# Substitutions in a minibinder against a DUF4325 protein

The target is a DUF4325 domain-containing protein from Halodesulfovibrio.

Target sequence: MPCNFFLPVNNKEGTILPMEHILIKVYGSISNASPELYAAALEMVQEQNEDAVELDGTFFTISFEGIYFMMNEFIAAIKPHLTNDCTGRIDYIDVDEWSLTRFWIEGGLITQNTADLNHVMDHSGH

Starting binder sequence: GPKGYVRALKSFGNEELIDLVRQLYDLVASGSDDEEKAEEIIERIFDIIDESGDPELRRLIYSFLLYLNRLAEKLSQ

Predicted complex (target, then binder):
Amino acid sequence: MPCNFFLPVNNKEGTILPMEHILIKVYGSISNASPELYAAALEMVQEQNEDAVELDGTFFTISFEGIYFMMNEFIAAIKPHLTNDCTGRIDYIDVDEWSLTRFWIEGGLITQNTADLNHVMDHSGH
Amino acid sequence: GPKGYVRALKSFGNEELIDLVRQLYDLVASGSDDEEKAEEIIERIFDIIDESGDPELRRLIYSFLLYLNRLAEKLSQ
């Protein structure tokens, strides 16, 4: 059974398959996370990359690169499991749009802002 | 199943697309060699996303198809 029959491999213009480009990068951590938070996060990412999320004690991390990330659904899935003690940050980088959206986690709440990646690169050293 | 992809697709409000995604997943997960059925489903999926013109929906569908290729490869091992 050919593994590629579901995707256009080439068109008449010789278009490269989307999987050959990383368009989205997601990196972050949450301190004082719970097993329930981890399970919710894993459910959202495991179809794409089950190793994208980890929980070491209470220290949760995410590290994902690919063509698409279900960011809104991911945030919605973990939000009910945030306690007042949870603190952290998750960065969503859209390489195609050249932008960074930062999600700040504190006091059981998530706030976010989006910035031009050129300004962020001066600060973060990506 | 494809729980994450179905959840993400719900935000686009197209129940036919969700049903097609489930059907395609079921073909792959069952180990079916019905390539004609799979191609019919894929053609209809691309017709829907082309008509929508939404690039985010197109990326989501491509991500799903990549997942299915990996699943098919694992099942053939």

Every structure and outcome here comes from prediction rather than measurement.

## 1. G4→L

We begin with G4→L; relative to the starting design, our first incumbent, predicted binding deteriorates. G4, in the binder's first helix, makes a backbone hydrogen bond to target E47. With leucine, the model cannot place the binder reliably. Perhaps the helix comes too close here to admit a bulky side chain.

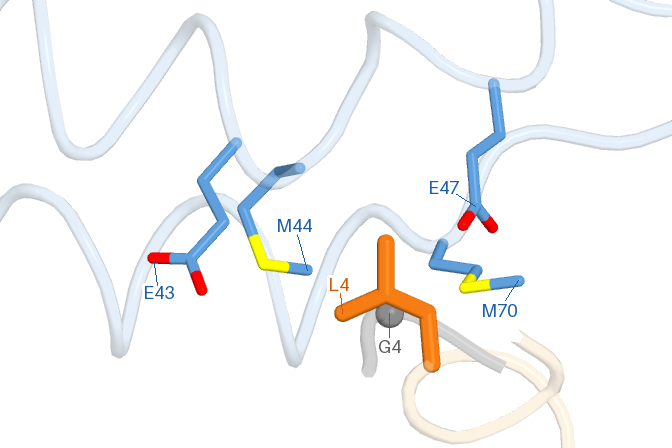
G4→L near target E43, M44, E47 and M70, with the old side chain gray, the new one orange and target residues blue. Dashes in these pictures mark polar contacts in a single prediction; the text follows the consensus of the predictions, so the two can differ.

## 2. L68→H and R70→M

Carrying L68→H and R70→M, the binder is predicted to bind worse than the incumbent. In helix 4, L68 rests against target F6, and R70 hydrogen-bonds to the backbone of target E47. The mutant has no dependable pose. Histidine is more polar than leucine, and methionine's side chain cannot donate that bond, so either could be responsible.

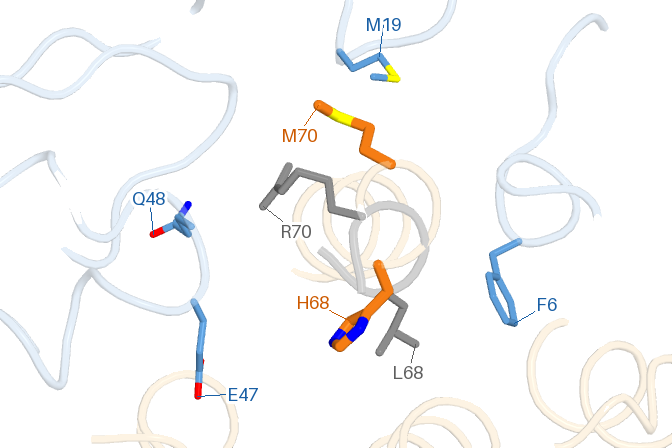
L68→H and R70→M, laid onto the incumbent's pose, with target F6, M19, E47 and Q48.

## 3. R59→F and Y62→V

Per the model, R59→F with Y62→V probably lowers affinity. From helix 4, R59 forms salt bridges with target D94 and D96 and leans on target Y68, while Y62 covers target P18 and I67. The mutant's placement is uncertain, and we cannot separate the lost charge at 59 from the lost ring at 62.

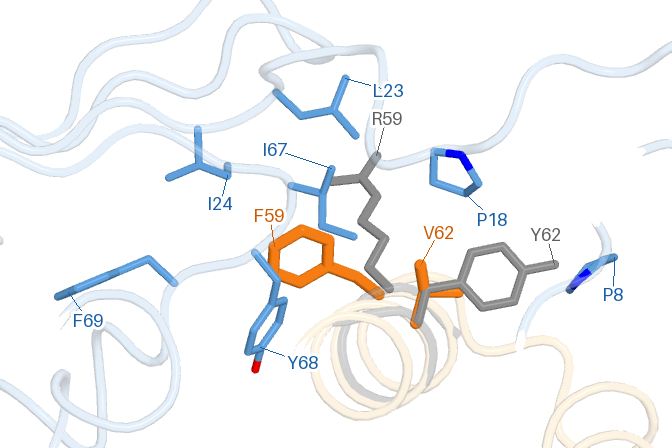
R59→F and Y62→V, superposed on the incumbent's pose, with target residues including P18, L23, I67 and Y68.

## 4. S11→R

With S11→R, predicted binding improves on the incumbent. The serine in helix 1 only grazes target E73, whereas arginine has the length and charge to form a salt bridge with it. That apparently outweighs a lost contact between binder L65 and target F6. This mutant becomes the incumbent.

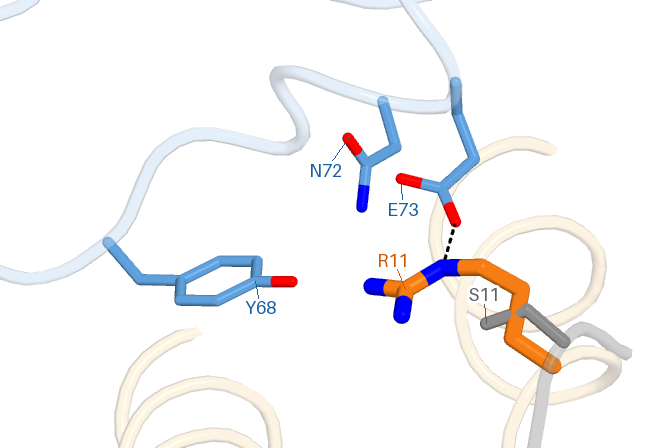
S11→R with target Y68, N72 and E73.

## 5. L60→K

Carrying L60→K, the binder is expected to bind far worse than the incumbent. L60 in helix 4 lies against target Y68, and no convincing complex emerges with lysine. I suspect this position is too sheltered for a charged amine, which is costly to strip of water.

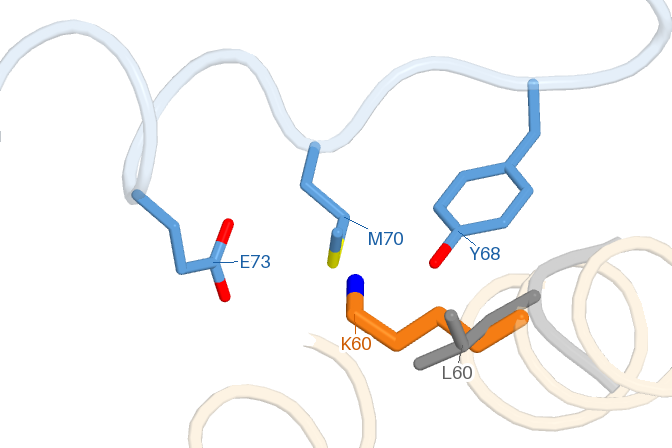
L60→K beside target Y68, M70 and E73.

## 6. Y5→F and R7→M

The model suggests that Y5→F with R7→M lowers affinity. In helix 1, Y5 touches target E47 and M70, with a backbone hydrogen bond to the former, and R7 lies along target M44 and E73. The pair removes a hydroxyl and a positive charge, and with no trustworthy pose we cannot say which matters.

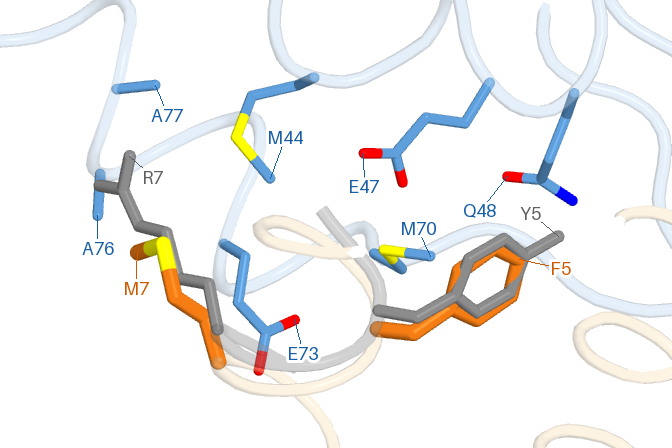
Y5→F and R7→M among target residues including M44, E47, M70 and E73.

## 7. R11→L

For R11→L, predicted binding deteriorates sharply relative to the incumbent. Leucine cannot keep the salt bridge from binder R11 to target E73, and the model no longer settles on a pose. Taken with the serine result, this suggests that the position needs charge and reach, which hydrophobic bulk does not replace.

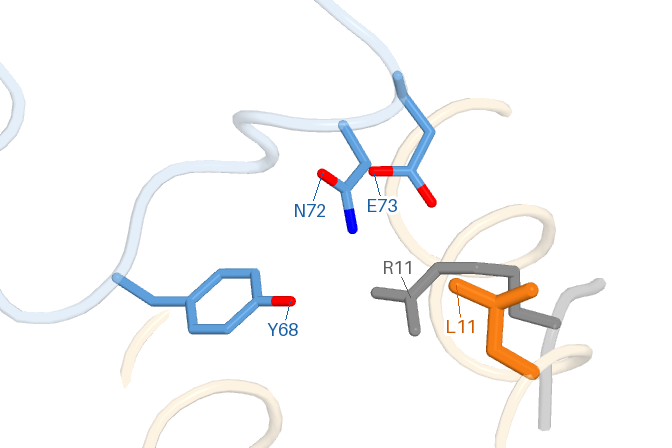
R11→L with target Y68, N72 and E73.

## 8. Y5→W

Carrying Y5→W, the binder is predicted to bind worse than the incumbent. The tyrosine fits against target E47 and M70, while the tryptophan mutant cannot be placed with confidence. An aromatic ring alone seems insufficient, and the larger indole may not fit the space.

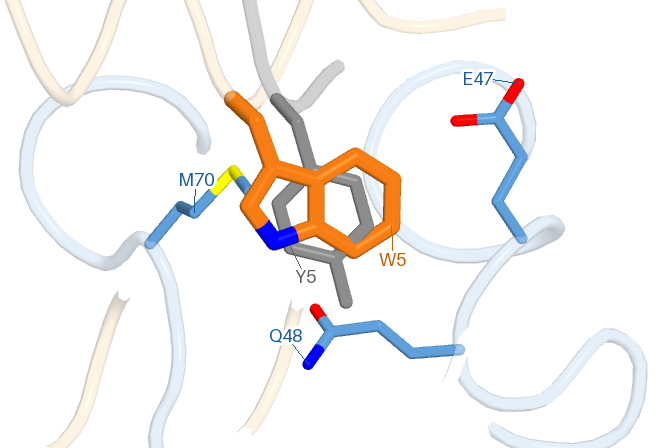
Y5→W near target E47, Q48 and M70.

## 9. A8→G

Per the model, A8→G probably lowers affinity. The methyl of A8 in helix 1 meets target M70 and E73, and without it the binding mode becomes uncertain. Glycine both removes packing surface and tends to loosen a helix, and either effect could contribute.

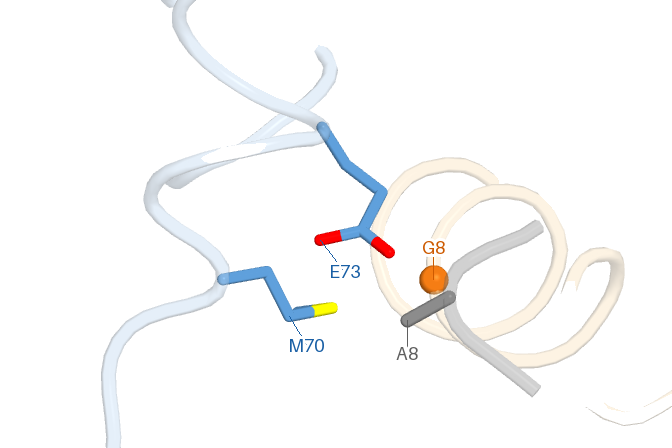
A8→G opposite target M70 and E73.

## 10. E35→W

With E35→W, predicted binding stays about level with the incumbent. E35 in helix 3 has no consistent partner on the target, whereas tryptophan reaches target M1, P2 and F6. Chain ends are often mobile, which may be why these new contacts earn nothing. The incumbent keeps E35.

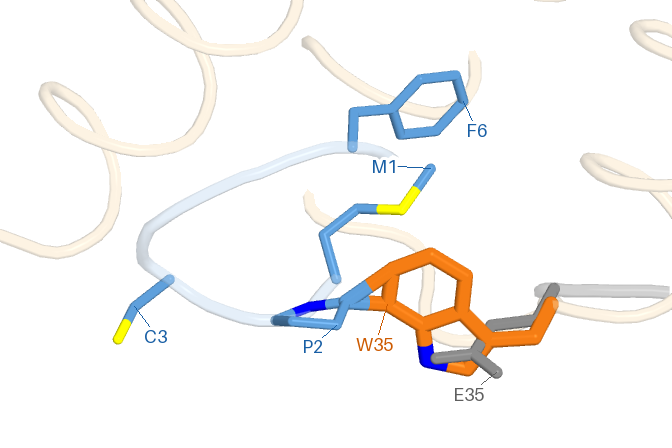
E35→W with target M1, P2, C3 and F6.

## 11. S76→Y

Carrying S76→Y, the binder is expected to bind much like the incumbent. Either residue, at the end of helix 4, touches target P2. Elsewhere, binder Y62, L66 and L68 gain contacts with target L17, I67 and F5, respectively. The extra packing brings no evident benefit, and S76 stays.

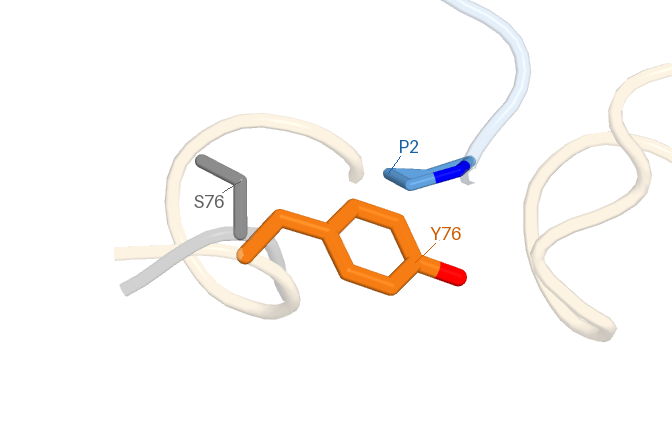
S76→Y beside target P2.

## 12. R7→L and P55→R

Per the model, R7→L with P55→R probably boosts affinity. L7 keeps the arginine's contacts with target M44 and E73, offering the methionine a hydrophobic partner. In helix 4, P55 has no lasting target contact, but R55 forms salt bridges with target D96 and E97 and lies against the latter. Binder Y62 and N69 also pick up target L17 and L7, respectively. This mutant alone cannot apportion the credit, and both substitutions enter the incumbent.

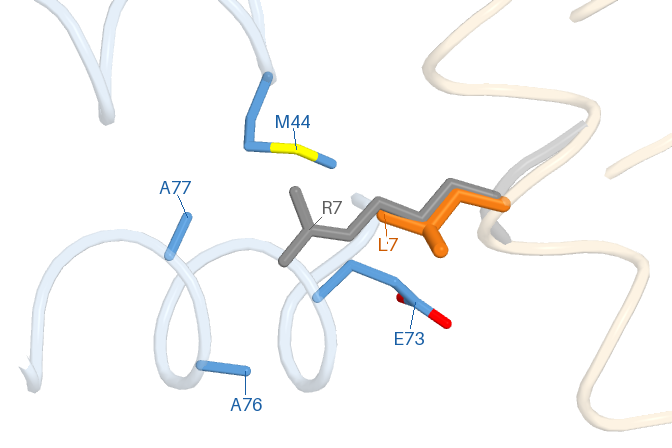
R7→L with target M44, E73, A76 and A77.

## 13. L65→M

For L65→M, predicted binding is essentially unchanged from the incumbent. Both side chains reach from helix 4 to target L7, so one hydrophobic residue appears to do the other's job. The incumbent retains leucine.

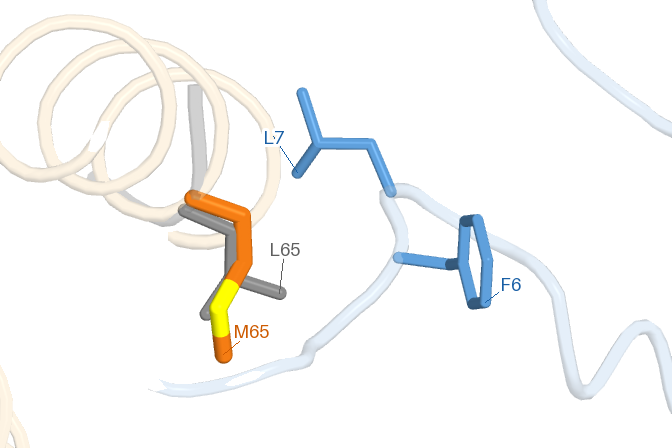
L65→M near target F6 and L7.

## 14. E39→G

Carrying E39→G, the binder is modelled as binding like the incumbent. Neither residue at this helix 3 position holds a contact with the target, so there is presumably little to lose at the interface. The substitution is not kept.

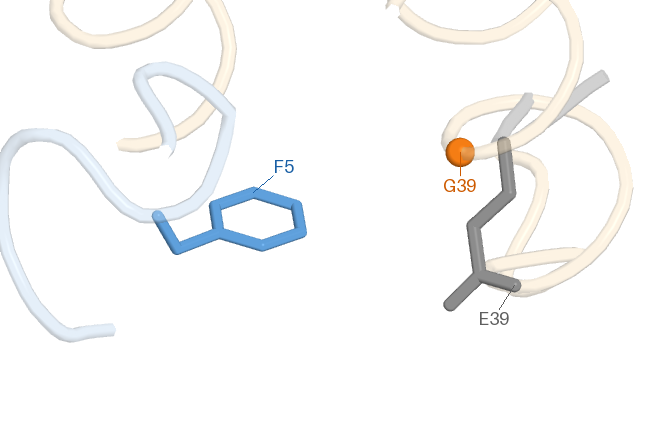
E39→G with target F5.

## 15. E39→N

According to the model, E39→N probably leaves affinity where it is. Asparagine just brushes target F5 and V9. Binder A38 gains a contact with target F5, while binder L65 and N69 lose theirs with target L7. These shifts may cancel or simply matter little, and E39 stays.

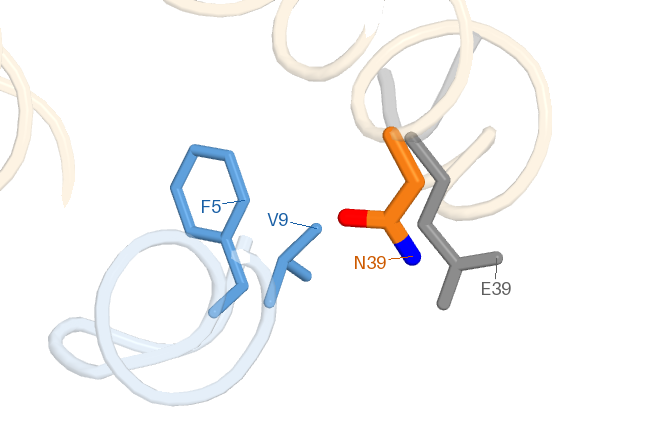
E39→N near target F5 and V9.

## 16. E56→F

With E56→F, predicted binding falls below the incumbent's. E56 in helix 4 both lies against target Y68 and hydrogen-bonds to it. Phenylalanine cannot make that bond and touches target E97 instead. The salt bridge from binder R11 to target E73 also disappears, so the cost may extend beyond the substituted site.

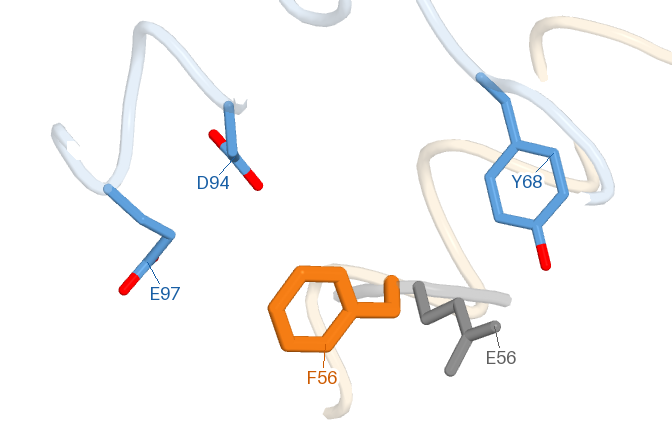
E56→F with target Y68, D94 and E97.

## 17. A8→V

Carrying A8→V, the binder is predicted to bind far better than the incumbent. Valine keeps the contacts with target M70 and E73 and also reaches target Y68, although binder L65 and N69 let go of target L7. The progression from glycine through alanine to valine suggests a small hydrophobic hollow that valine fills more completely. This mutant becomes the incumbent.

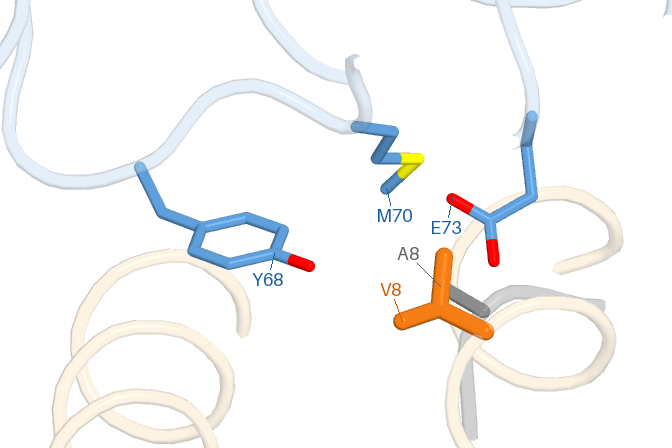
A8→V opposite target Y68, M70 and E73.

## 18. Y5→R

Per the model, Y5→R probably lowers affinity by a wide margin. Arginine might seem a natural partner for target E47, but the tyrosine packs against both that residue and target M70, and the mutant has no reliable pose. As with tryptophan, the likely problem is the loss of a well-fitted ring, here compounded by a charge beside methionine.

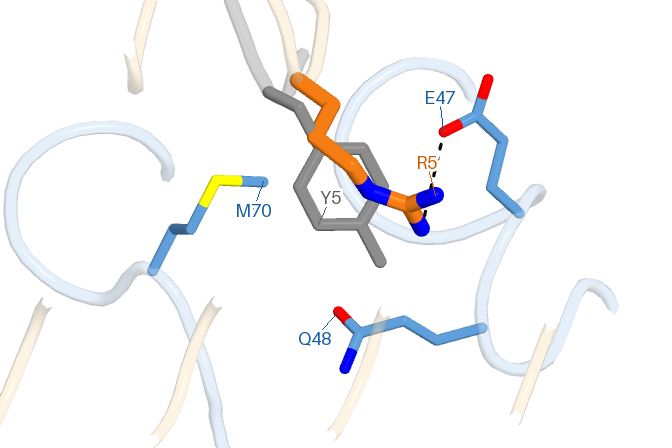
Y5→R near target E47, Q48 and M70.

## 19. L7→R

With the reversion L7→R, predicted binding deteriorates relative to the incumbent. Both residues touch target M44 and E73, so the contacts alone do not explain the difference, though leucine may suit the methionine better. Since binder R55 stays in place, this comparison shows that L7 contributes in its own right in this background.

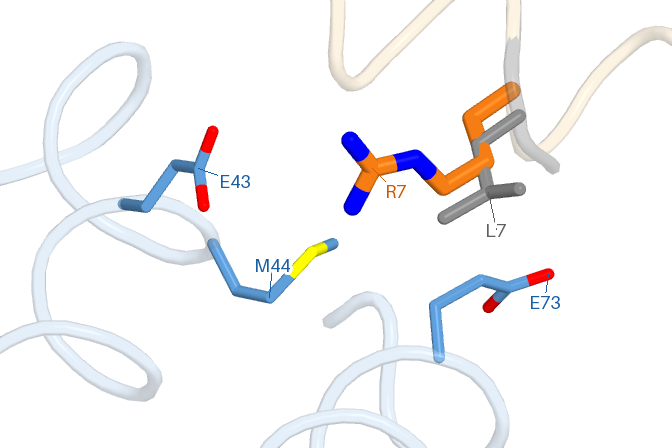
L7→R with target E43, M44 and E73.

## The resulting design

The best design carries R7→L, A8→V, S11→R and P55→R. It is predicted to bind far better than the starting design, and its interface is modelled with confidence.

Final binder sequence: GPKGYVLVLKRFGNEELIDLVRQLYDLVASGSDDEEKAEEIIERIFDIIDESGDRELRRLIYSFLLYLNRLAEKLSQ

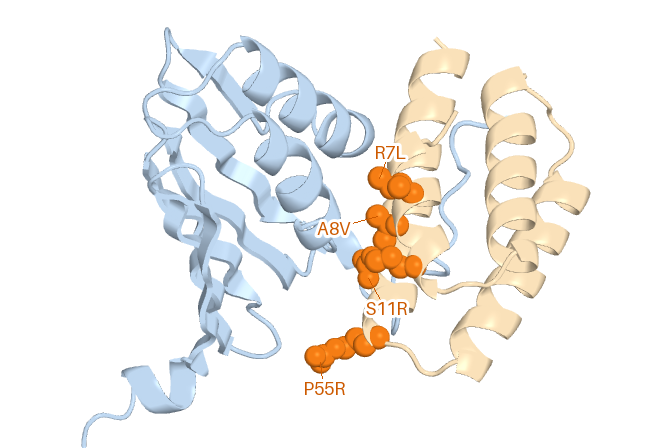
The whole final complex, with the target pale blue, the binder pale orange and side chains that differ from the start as orange spheres.

## What this target wants from a binder

The predictions favor an interface carried by binder helices 1 and 4, which converge on target Y68. Along helix 1, they prefer glycine at 4 and tyrosine at 5 against target E47, leucine at 7 against target M44, and valine at 8 against target Y68 and M70. Arginine at 11 pairs with target E73 and, in the final design, also hydrogen-bonds to target Y68.

Along helix 4, they favor a hydrogen-bonding glutamate at 56 and a hydrophobic leucine at 60, both meeting target Y68. Arginines at 55 and 59 face the target's acidic D94, D96 and E97. Binder Y62 and L68 supply packing, and binder R70 bonds to the target backbone. The case for positions 55, 59, 62, 68 and 70 is less direct, because none is changed alone.

The predictions argue against leucine at binder positions 4 or 11, tryptophan or arginine at 5, arginine at 7, glycine at 8, phenylalanine at 56 and lysine at 60. The substitutions tried at 35, 39, 65 and 76, toward the target's N-terminal loop, make little difference even when they add contacts. Predicted affinity responds best to snug hydrophobic side chains around target M44, Y68 and M70, bordered by arginines that reach the neighboring acidic residues.